# Reviewing a minibinder against a BrnT family toxin

The binder covers a patch of strands, loops and helices on a BrnT family toxin from Alphaproteobacteria, where exposed hydrophobic side chains lie among charged ones. All structures and outcomes here are model predictions, untested by experiment.

Target sequence: MDVEYDEDKRRRILAERGLDVALAAEIWEGPHLDFPDMRQDYRENRIVTVGYIGARLAIVVWTERGSRRRVISMRKANEREKRKYAPDLAGRD

Starting binder, 74 residues: DDDDDDEKAFSRKLAKRFLKFAQKRAKRRGLDKDELVKLFRRTLKNYLNYVMDDPTPEMVKRAKQIIKKVLKEQ

This is the structural model for those sequences.
């Protein structure tokens, strides 16, 4: 899977959050859920993916660019999001 | 302010966009109608959990009612 991203933004996210955007492809390699982001970009379809990067539950916002996925942002899930999404990702309803 | 109809129309319009998202994924994956409905409901639920910190049971019930109405129109 090919991802692309802004290199300056990758450096900031790594420095501030300890997350490496270059590793974002991991979120799609394991259990994950996707839904469209209807709040942020009314002209370009953005997708929110919730899944795991390493052992961390993470949230990636991205958009399709042909066969590549453009990563717009990446962060750790907060405690509310972990509570809401972790059971669903484990296959529990 | 009496925008209840706008709120319902917005929620139904939103649900239709999520159905379209789910339909595109279902076609790509070869899902049947029951699997499409599950994907649609799950997708919208996960979005609402993303944008709402603490949705009340009443808000969840209304979202489910809108989903049922949108699915009946298909």
């Amino acid at each position: 899977m090919d991802v692309e991203y802004d290199e300056d933004k990758r450096r900031r996210i790594l420095a501030e959050r300890g997350l490496d955007v270059a590793l974002a492809a991991e979120i799609w390699e394991g259990p994950h859920l996707d839904f469209p982001d209807m709040r942020q970009d009314y002209r370009e379809n953005r997708i929110v993916t919730v899944g795991y990067i390493g052992a961390r539950l993470a949230i990636v916002v991205w958009t399709e660019r042909g066969s590549r996925r453009r990563v717009i942002s990446m962060r750790k899930a907060n405690e509310r999001e972990k509570r809401k999404y972790a059971p669903d990702l484990a296959g529990r309803d | 302010d009496d925008d209840d109809d706008d709120e319902k129309a917005f929620s139904r319009k939103l649900a239709k966009r999520f159905l379209k998202f789910a339909q595109k994924r279902a076609k790509r994956r070869g899902l049947d109608k029951d699997e499409l409905v599950k994907l649609f409901r799950r997708t919208l639920k996960n979005y609402l959990n993303y944008v709402m910190d603490d949705p009340t049971p009443e808000m969840v019930k209304r979202a489910k009612q809108i989903i049922k109405k949108v699915l009946k129109e298909q």

Every swap is in the binder. Each trial modifies and is compared with the baseline, the best design so far.

## Trial 1: p.Arg17Val, p.Phe21Val

With p.Arg17Val and p.Phe21Val, the design is predicted to bind much more weakly. In the baseline's second helix, Arg17 rests against target Met38, and Phe21 against target Phe35, Pro36 and Ile47. The variant has no reliable placement. Valine is short and a poor helix former, so either swap could be responsible.

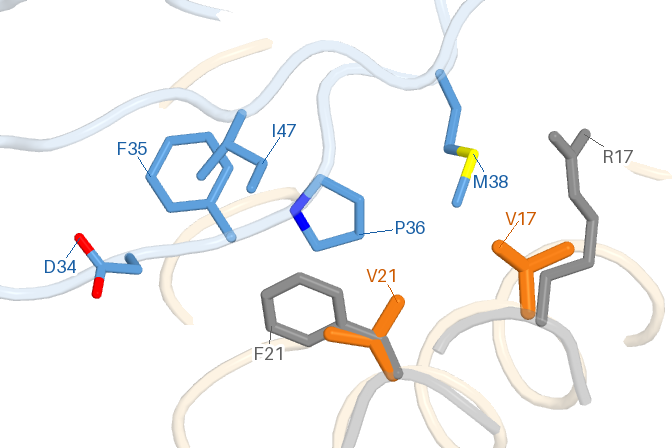
Binder p.Arg17Val and p.Phe21Val, overlaid on the earlier pose near target Phe35, Pro36 and Met38, with old side chains gray, new ones orange and target residues blue. Dashes in these pictures mark polar contacts in a single prediction; the text goes by what most predictions agree on, which may be fewer bonds.

## Trial 2: p.Phe21Thr, p.Tyr50Leu

Combining p.Phe21Thr with p.Tyr50Leu also gives much weaker predicted binding. Binder Tyr50, in the third helix, contacts target Phe35, Arg39 and Val48, hydrogen-bonds to Arg39 and makes a backbone hydrogen bond with target Tyr85. Two aromatic rings disappear together, and the complex becomes too uncertain to separate their effects.

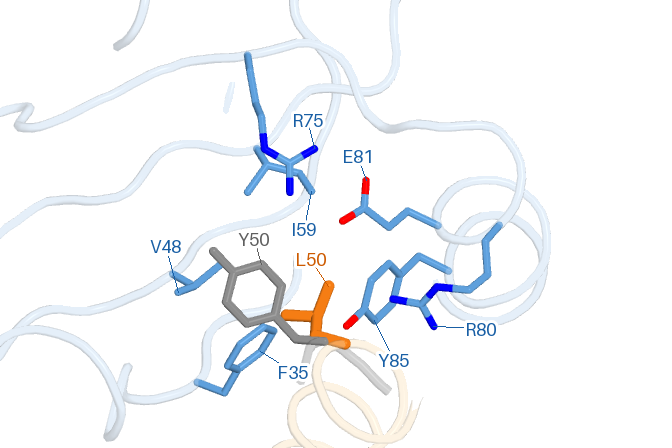
Binder p.Tyr50Leu, overlaid on the earlier pose near target Phe35, Val48 and Tyr85.

## Trial 3: p.Asn46Met, p.Tyr47His, p.Asp53Trp

The swaps p.Asn46Met, p.Tyr47His and p.Asp53Trp are predicted to weaken binding sharply. In the third helix, binder Asn46 touches target Leu33, Phe35 and Tyr85, and binder Tyr47 meets target Phe35 and Met38. The binder's loop residue Asp53 forms a salt bridge with target Arg80. No dependable complex emerges, perhaps through crowding, added polarity or the lost charge.

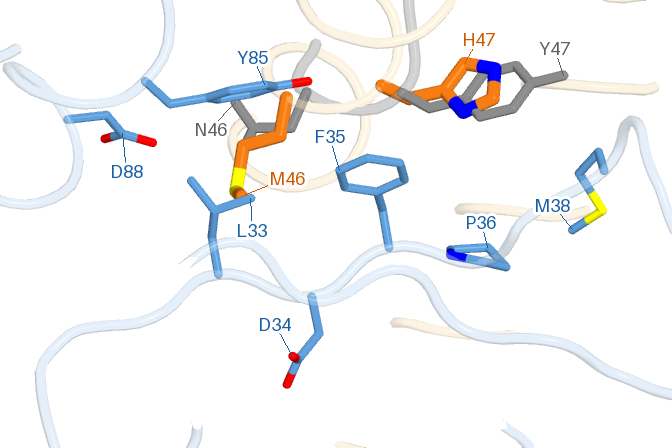
Binder p.Asn46Met and p.Tyr47His, overlaid on the earlier pose near target Leu33, Phe35 and Met38.

## Trial 4: p.Thr43Ile, p.Asn46Gly, p.Asn49Ser

The design carrying p.Thr43Ile, p.Asn46Gly and p.Asn49Ser is predicted to bind more tightly and becomes the baseline. Binder Ile43 keeps threonine's contact with target Phe35, offering a fully nonpolar surface. Gly46 gives up asparagine's packing but retains the backbone hydrogen bond to target Tyr85, while Ser49 still touches target Lys84 and Tyr85. Binder Arg42 gains contact with target Leu33. Smaller side chains may let the helix settle closer, though no swap is isolated.

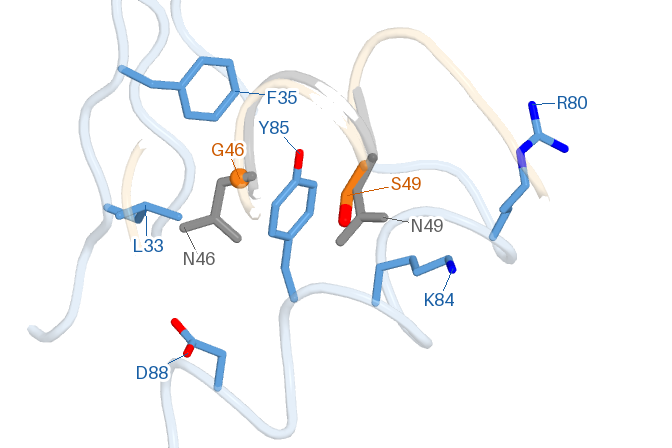
Binder p.Asn46Gly and p.Asn49Ser beside target Leu33, Lys84 and Tyr85.

## Trial 5: p.Phe21Trp, p.Arg42Lys, p.Ile43Phe

Predicted binding is far weaker with p.Phe21Trp, p.Arg42Lys and p.Ile43Phe. Baseline Phe21 and Ile43 both touch target Phe35, and binder Arg42 forms a salt bridge with target Asp88. The variant cannot be placed reliably. Lysine preserves the charge, so crowding from the two enlarged side chains is a plausible, unproven cause.

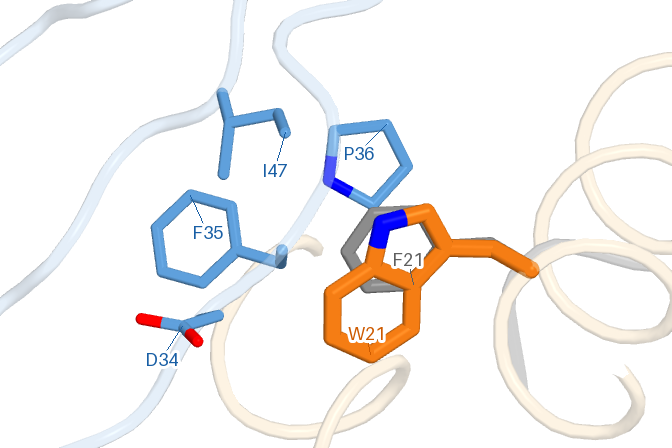
Binder p.Phe21Trp, overlaid on the earlier pose near target Phe35, Pro36 and Ile47.

## Trial 6: p.Arg42Asn, p.Tyr47Ile

With p.Arg42Asn and p.Tyr47Ile, binding is expected to be much weaker. Asparagine lacks the charge that binder Arg42 offers target Asp88, and isoleucine lacks the flat ring that binder Tyr47 lays against target Phe35 and Met38. Either loss might explain why no convincing complex forms.

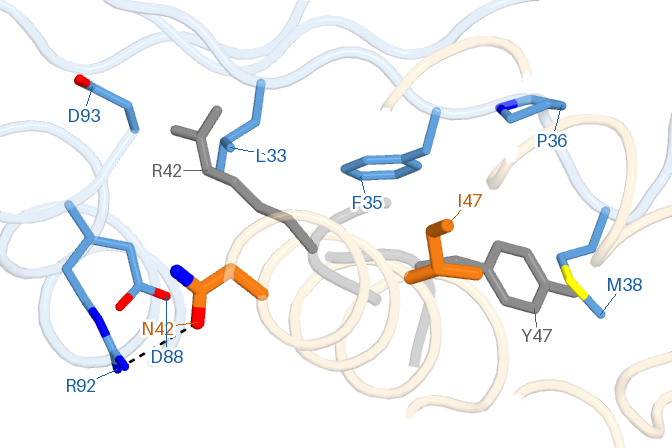
Binder p.Arg42Asn and p.Tyr47Ile near target Phe35, Met38 and Asp88.

## Trial 7: p.Leu14Glu, p.Arg25Leu

The pair p.Leu14Glu and p.Arg25Leu is predicted to bind more weakly. Binder Glu14 still touches target Met38, but puts a charge where leucine offered a hydrophobic partner. Along the same helix, Leu25 loses arginine's packing and salt bridge with target Asp34 and makes no lasting contact. Binder Asp53 also loses a backbone hydrogen bond to target Lys84. Both swaps may contribute.

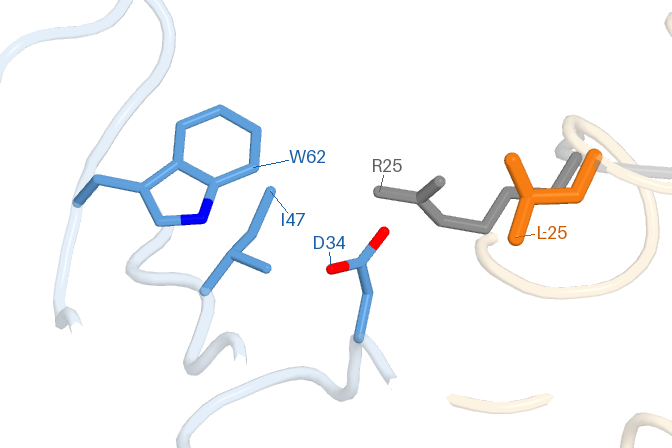
Binder p.Arg25Leu near target Asp34, Ile47 and Trp62.

## Trial 8: p.Phe21Asp, p.Ser49Ala, p.Tyr50Ile

Together, p.Phe21Asp, p.Ser49Ala and p.Tyr50Ile bring a large drop in predicted binding. Aspartate replaces binder Phe21 on a mostly hydrophobic patch beside target Asp34, a likely mismatch. The other swaps alter side chains facing target Lys84 and Tyr85 (Ser49) and target Phe35 and Val48 (Tyr50). Without a trustworthy complex, their shares are unknown.

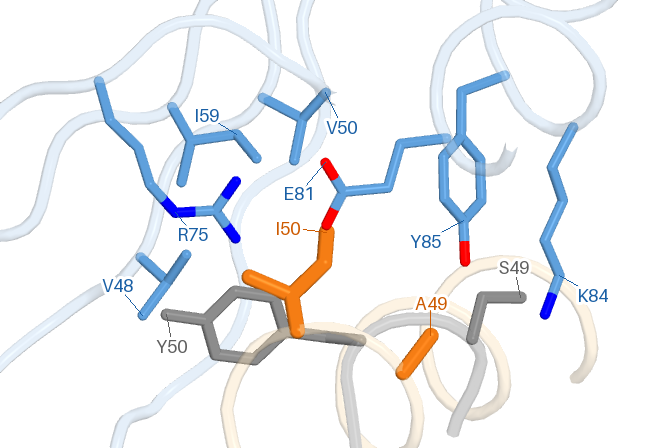
Binder p.Ser49Ala and p.Tyr50Ile near target Val48, Lys84 and Tyr85.

## Trial 9: p.Arg42Leu, p.Tyr50Trp

The variant with p.Arg42Leu and p.Tyr50Trp is predicted to bind more weakly. Binder Leu42 keeps target Leu33 and reaches target Arg92, but loses the salt bridge to target Asp88, which binder Lys45 takes over. Binder Trp50 adds contact with target Asp37 while losing target Ile59 and the hydrogen bond to target Arg39. Binder Arg29 also ends up near target Arg92, and repulsion between them may add to the cost.

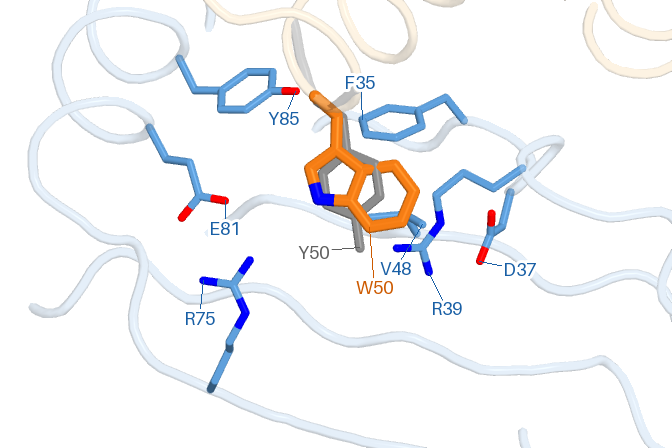
Binder p.Tyr50Trp beside target Phe35, Asp37, Arg39 and Val48.

## Trial 10: p.Phe18Met, p.Asp53Pro

Predicted binding is essentially unchanged by p.Phe18Met and p.Asp53Pro, so the baseline stays. Binder Met18, in the second helix, covers target Pro36 and Met38 as phenylalanine does. Pro53 still touches target Arg80 but loses that salt bridge and the backbone hydrogen bond to target Lys84. Target Asp88 switches partners from binder Arg42 to Lys45. The lost bonds seem dispensable, or something offsets them.

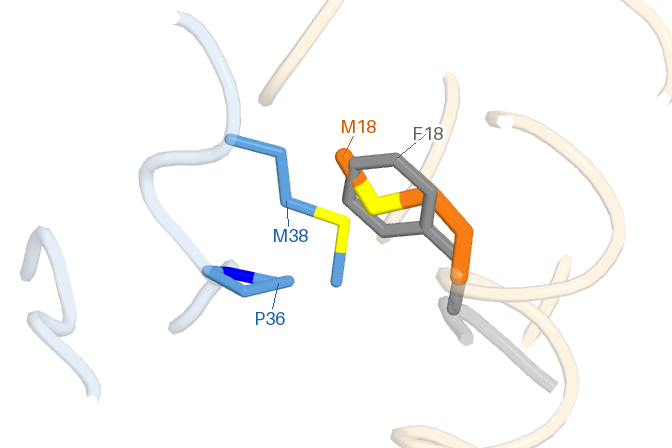
Binder p.Phe18Met beside target Pro36 and Met38.

## Trial 11: p.Phe21Lys, p.Tyr47Phe, p.Val51Phe

Introducing p.Phe21Lys, p.Tyr47Phe and p.Val51Phe makes predicted binding far weaker. Lysine puts a charge where the binder's ring meets target Phe35 and Pro36. Binder Tyr47 loses its hydroxyl, and a bulky ring replaces binder Val51 against target Arg39. The arrangement becomes uncertain, leaving all three swaps suspect.

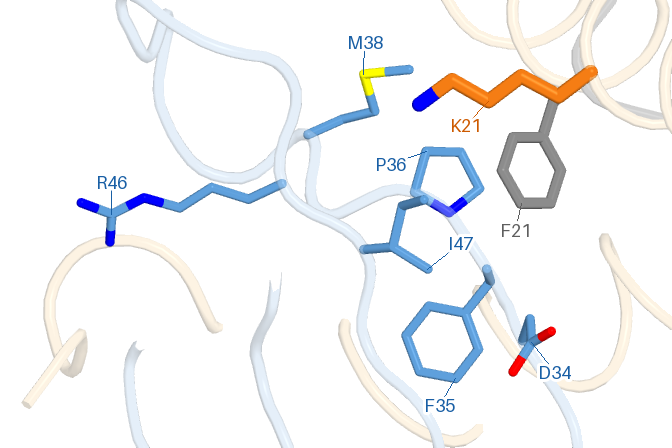
Binder p.Phe21Lys, overlaid on the earlier pose near target Asp34, Phe35 and Pro36.

## Trial 12: p.Phe21Tyr, p.Tyr47Phe

The exchange p.Phe21Tyr and p.Tyr47Phe is predicted to bind much more weakly. Both baseline rings touch target Phe35, and the swaps merely add one hydroxyl and remove another, yet no reliable complex results. Binder position 21 may have no room for a polar tip, or Tyr47 may need its own. The contacts do not settle this.

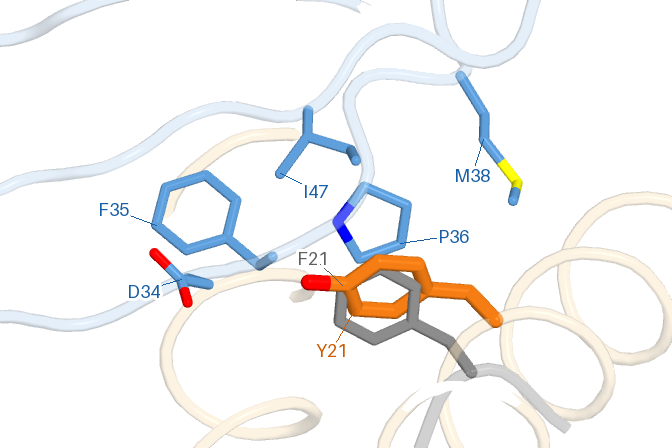
Binder p.Phe21Tyr near target Phe35, Pro36 and Ile47.

## Trial 13: p.Phe18Leu, p.Leu44Ala, p.Asp53Pro

Tighter binding is predicted for p.Phe18Leu, p.Leu44Ala and p.Asp53Pro, and all three enter the baseline. Binder Leu18 keeps the contacts with target Pro36 and Met38. Pro53 behaves as in trial 10, and target Asp88 again switches to binder Lys45. Binder position 44, in the third helix, has no persistent target contact before or after. The difference from trial 10 points to Leu18, Ala44 or both, possibly through the binder's internal packing.

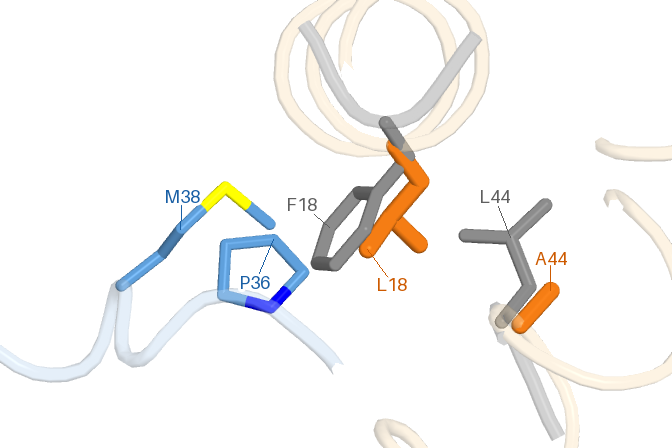
Binder p.Phe18Leu and p.Leu44Ala, with target Pro36 and Met38.

## Trial 14: p.Tyr50Leu, p.Val60Ile

With p.Tyr50Leu and p.Val60Ile, the design is predicted to bind more tightly, and both swaps are kept. Binder Leu50 retains packing against target Phe35, Arg39 and Val48 and the backbone bond to target Tyr85. It loses target Ile59 and the hydrogen bond to Arg39. Binder position 60, in the fourth helix, makes no lasting target contact either way, and binder Arg42 reclaims target Asp88 from Lys45. Leucine's acceptance here suggests that p.Phe21Thr drives the loss in trial 2, although the backgrounds differ.

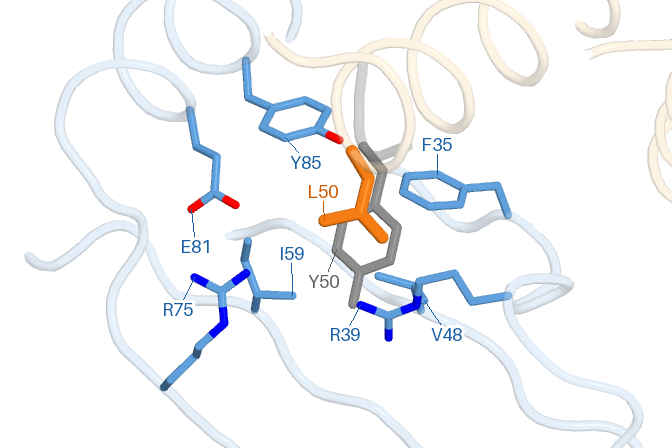
Binder p.Tyr50Leu beside target Phe35, Arg39, Val48 and Tyr85.

## Trial 15: p.Leu50Met, p.Pro53Val

The swaps p.Leu50Met and p.Pro53Val give much weaker predicted binding. Flexible methionine replaces the binder's leucine against target Phe35 and Val48, and valine removes proline's backbone constraint beside target Arg80. The variant has no credible placement; either side-chain fit or loop shape could be the cause.

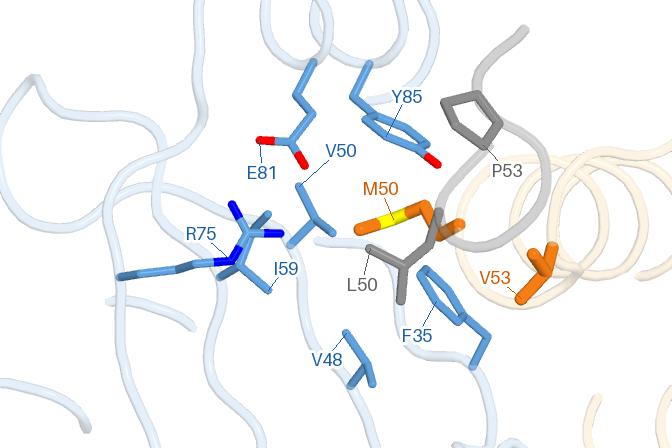
Binder p.Leu50Met and p.Pro53Val, with target Phe35, Val48 and Tyr85.

## Trial 16: p.Arg17Lys, p.Ile67Leu

The design with p.Arg17Lys and p.Ile67Leu is predicted to bind about as tightly as the baseline, which stands. Binder Lys17 touches target Met38 as arginine does, probably through a similar aliphatic stem. Binder position 67, in the fourth helix, has no consistent target contact with either residue.

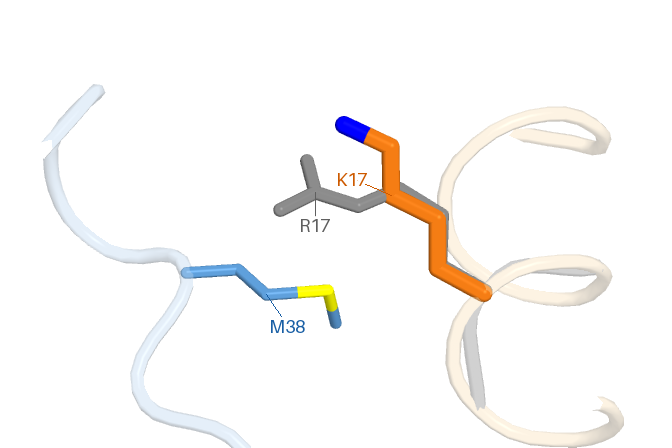
Binder p.Arg17Lys beside target Met38.

## Trial 17: p.Arg17Gln, p.Tyr47Asn

Binding is predicted to be far weaker with p.Arg17Gln and p.Tyr47Asn. Both baseline side chains touch target Met38, and the variant yields no dependable complex. Small, polar asparagine probably cannot cover target Phe35 and Met38 as binder Tyr47 does, though glutamine may contribute.

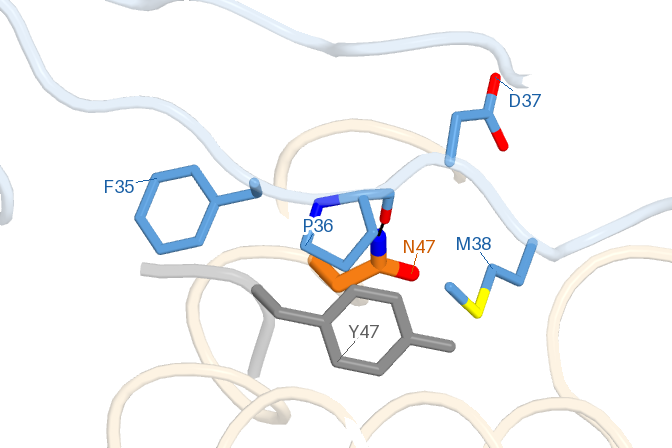
Binder p.Tyr47Asn near target Phe35, Pro36 and Met38.

## The resulting design

The best design comes from trial 14 and carries p.Phe18Leu, p.Thr43Ile, p.Leu44Ala, p.Asn46Gly, p.Asn49Ser, p.Tyr50Leu, p.Asp53Pro and p.Val60Ile. It is predicted to bind much more tightly than the start, with a confidently modelled interface.

Final sequence: DDDDDDEKAFSRKLAKRLLKFAQKRAKRRGLDKDELVKLFRRIAKGYLSLVMPDPTPEMIKRAKQIIKKVLKEQ

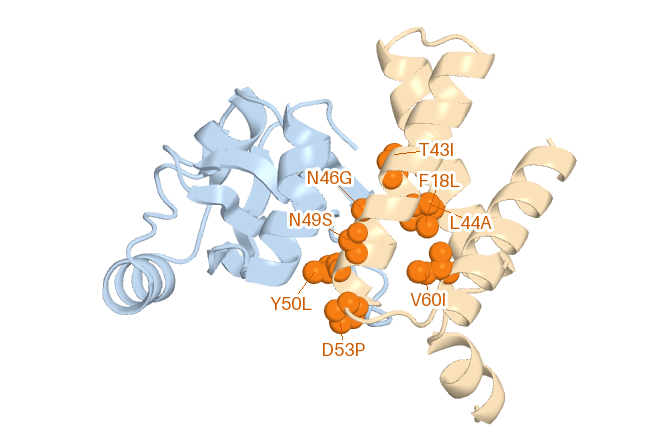
The final complex, with the target pale blue, the binder pale orange and side chains that differ from the start as orange spheres.

## What this target wants

The predictions favor hydrophobic cover over target Phe35, Pro36 and Met38, supplied by binder Leu14, Leu18, Phe21, Ile43, Tyr47 and Leu50. Phe21 and Tyr47 look most worth preserving: every variant replacing either has much weaker predicted binding, although each carries another swap too.

Near target Tyr85, the models favor small residues at binder positions 46 and 49, with backbone hydrogen bonds from positions 46 and 50. Proline is accepted at binder position 53. At the edges, they favor binder Arg25 facing target Asp34, binder Arg42 or Lys45 pairing with target Asp88, and arginine or lysine at binder position 17.

The predictions argue against charges on the hydrophobic patch, bulkier rings around target Phe35, and removing the binder's arginines opposite the target's aspartates. Because all swaps are made in combination, each of these preferences remains an inference.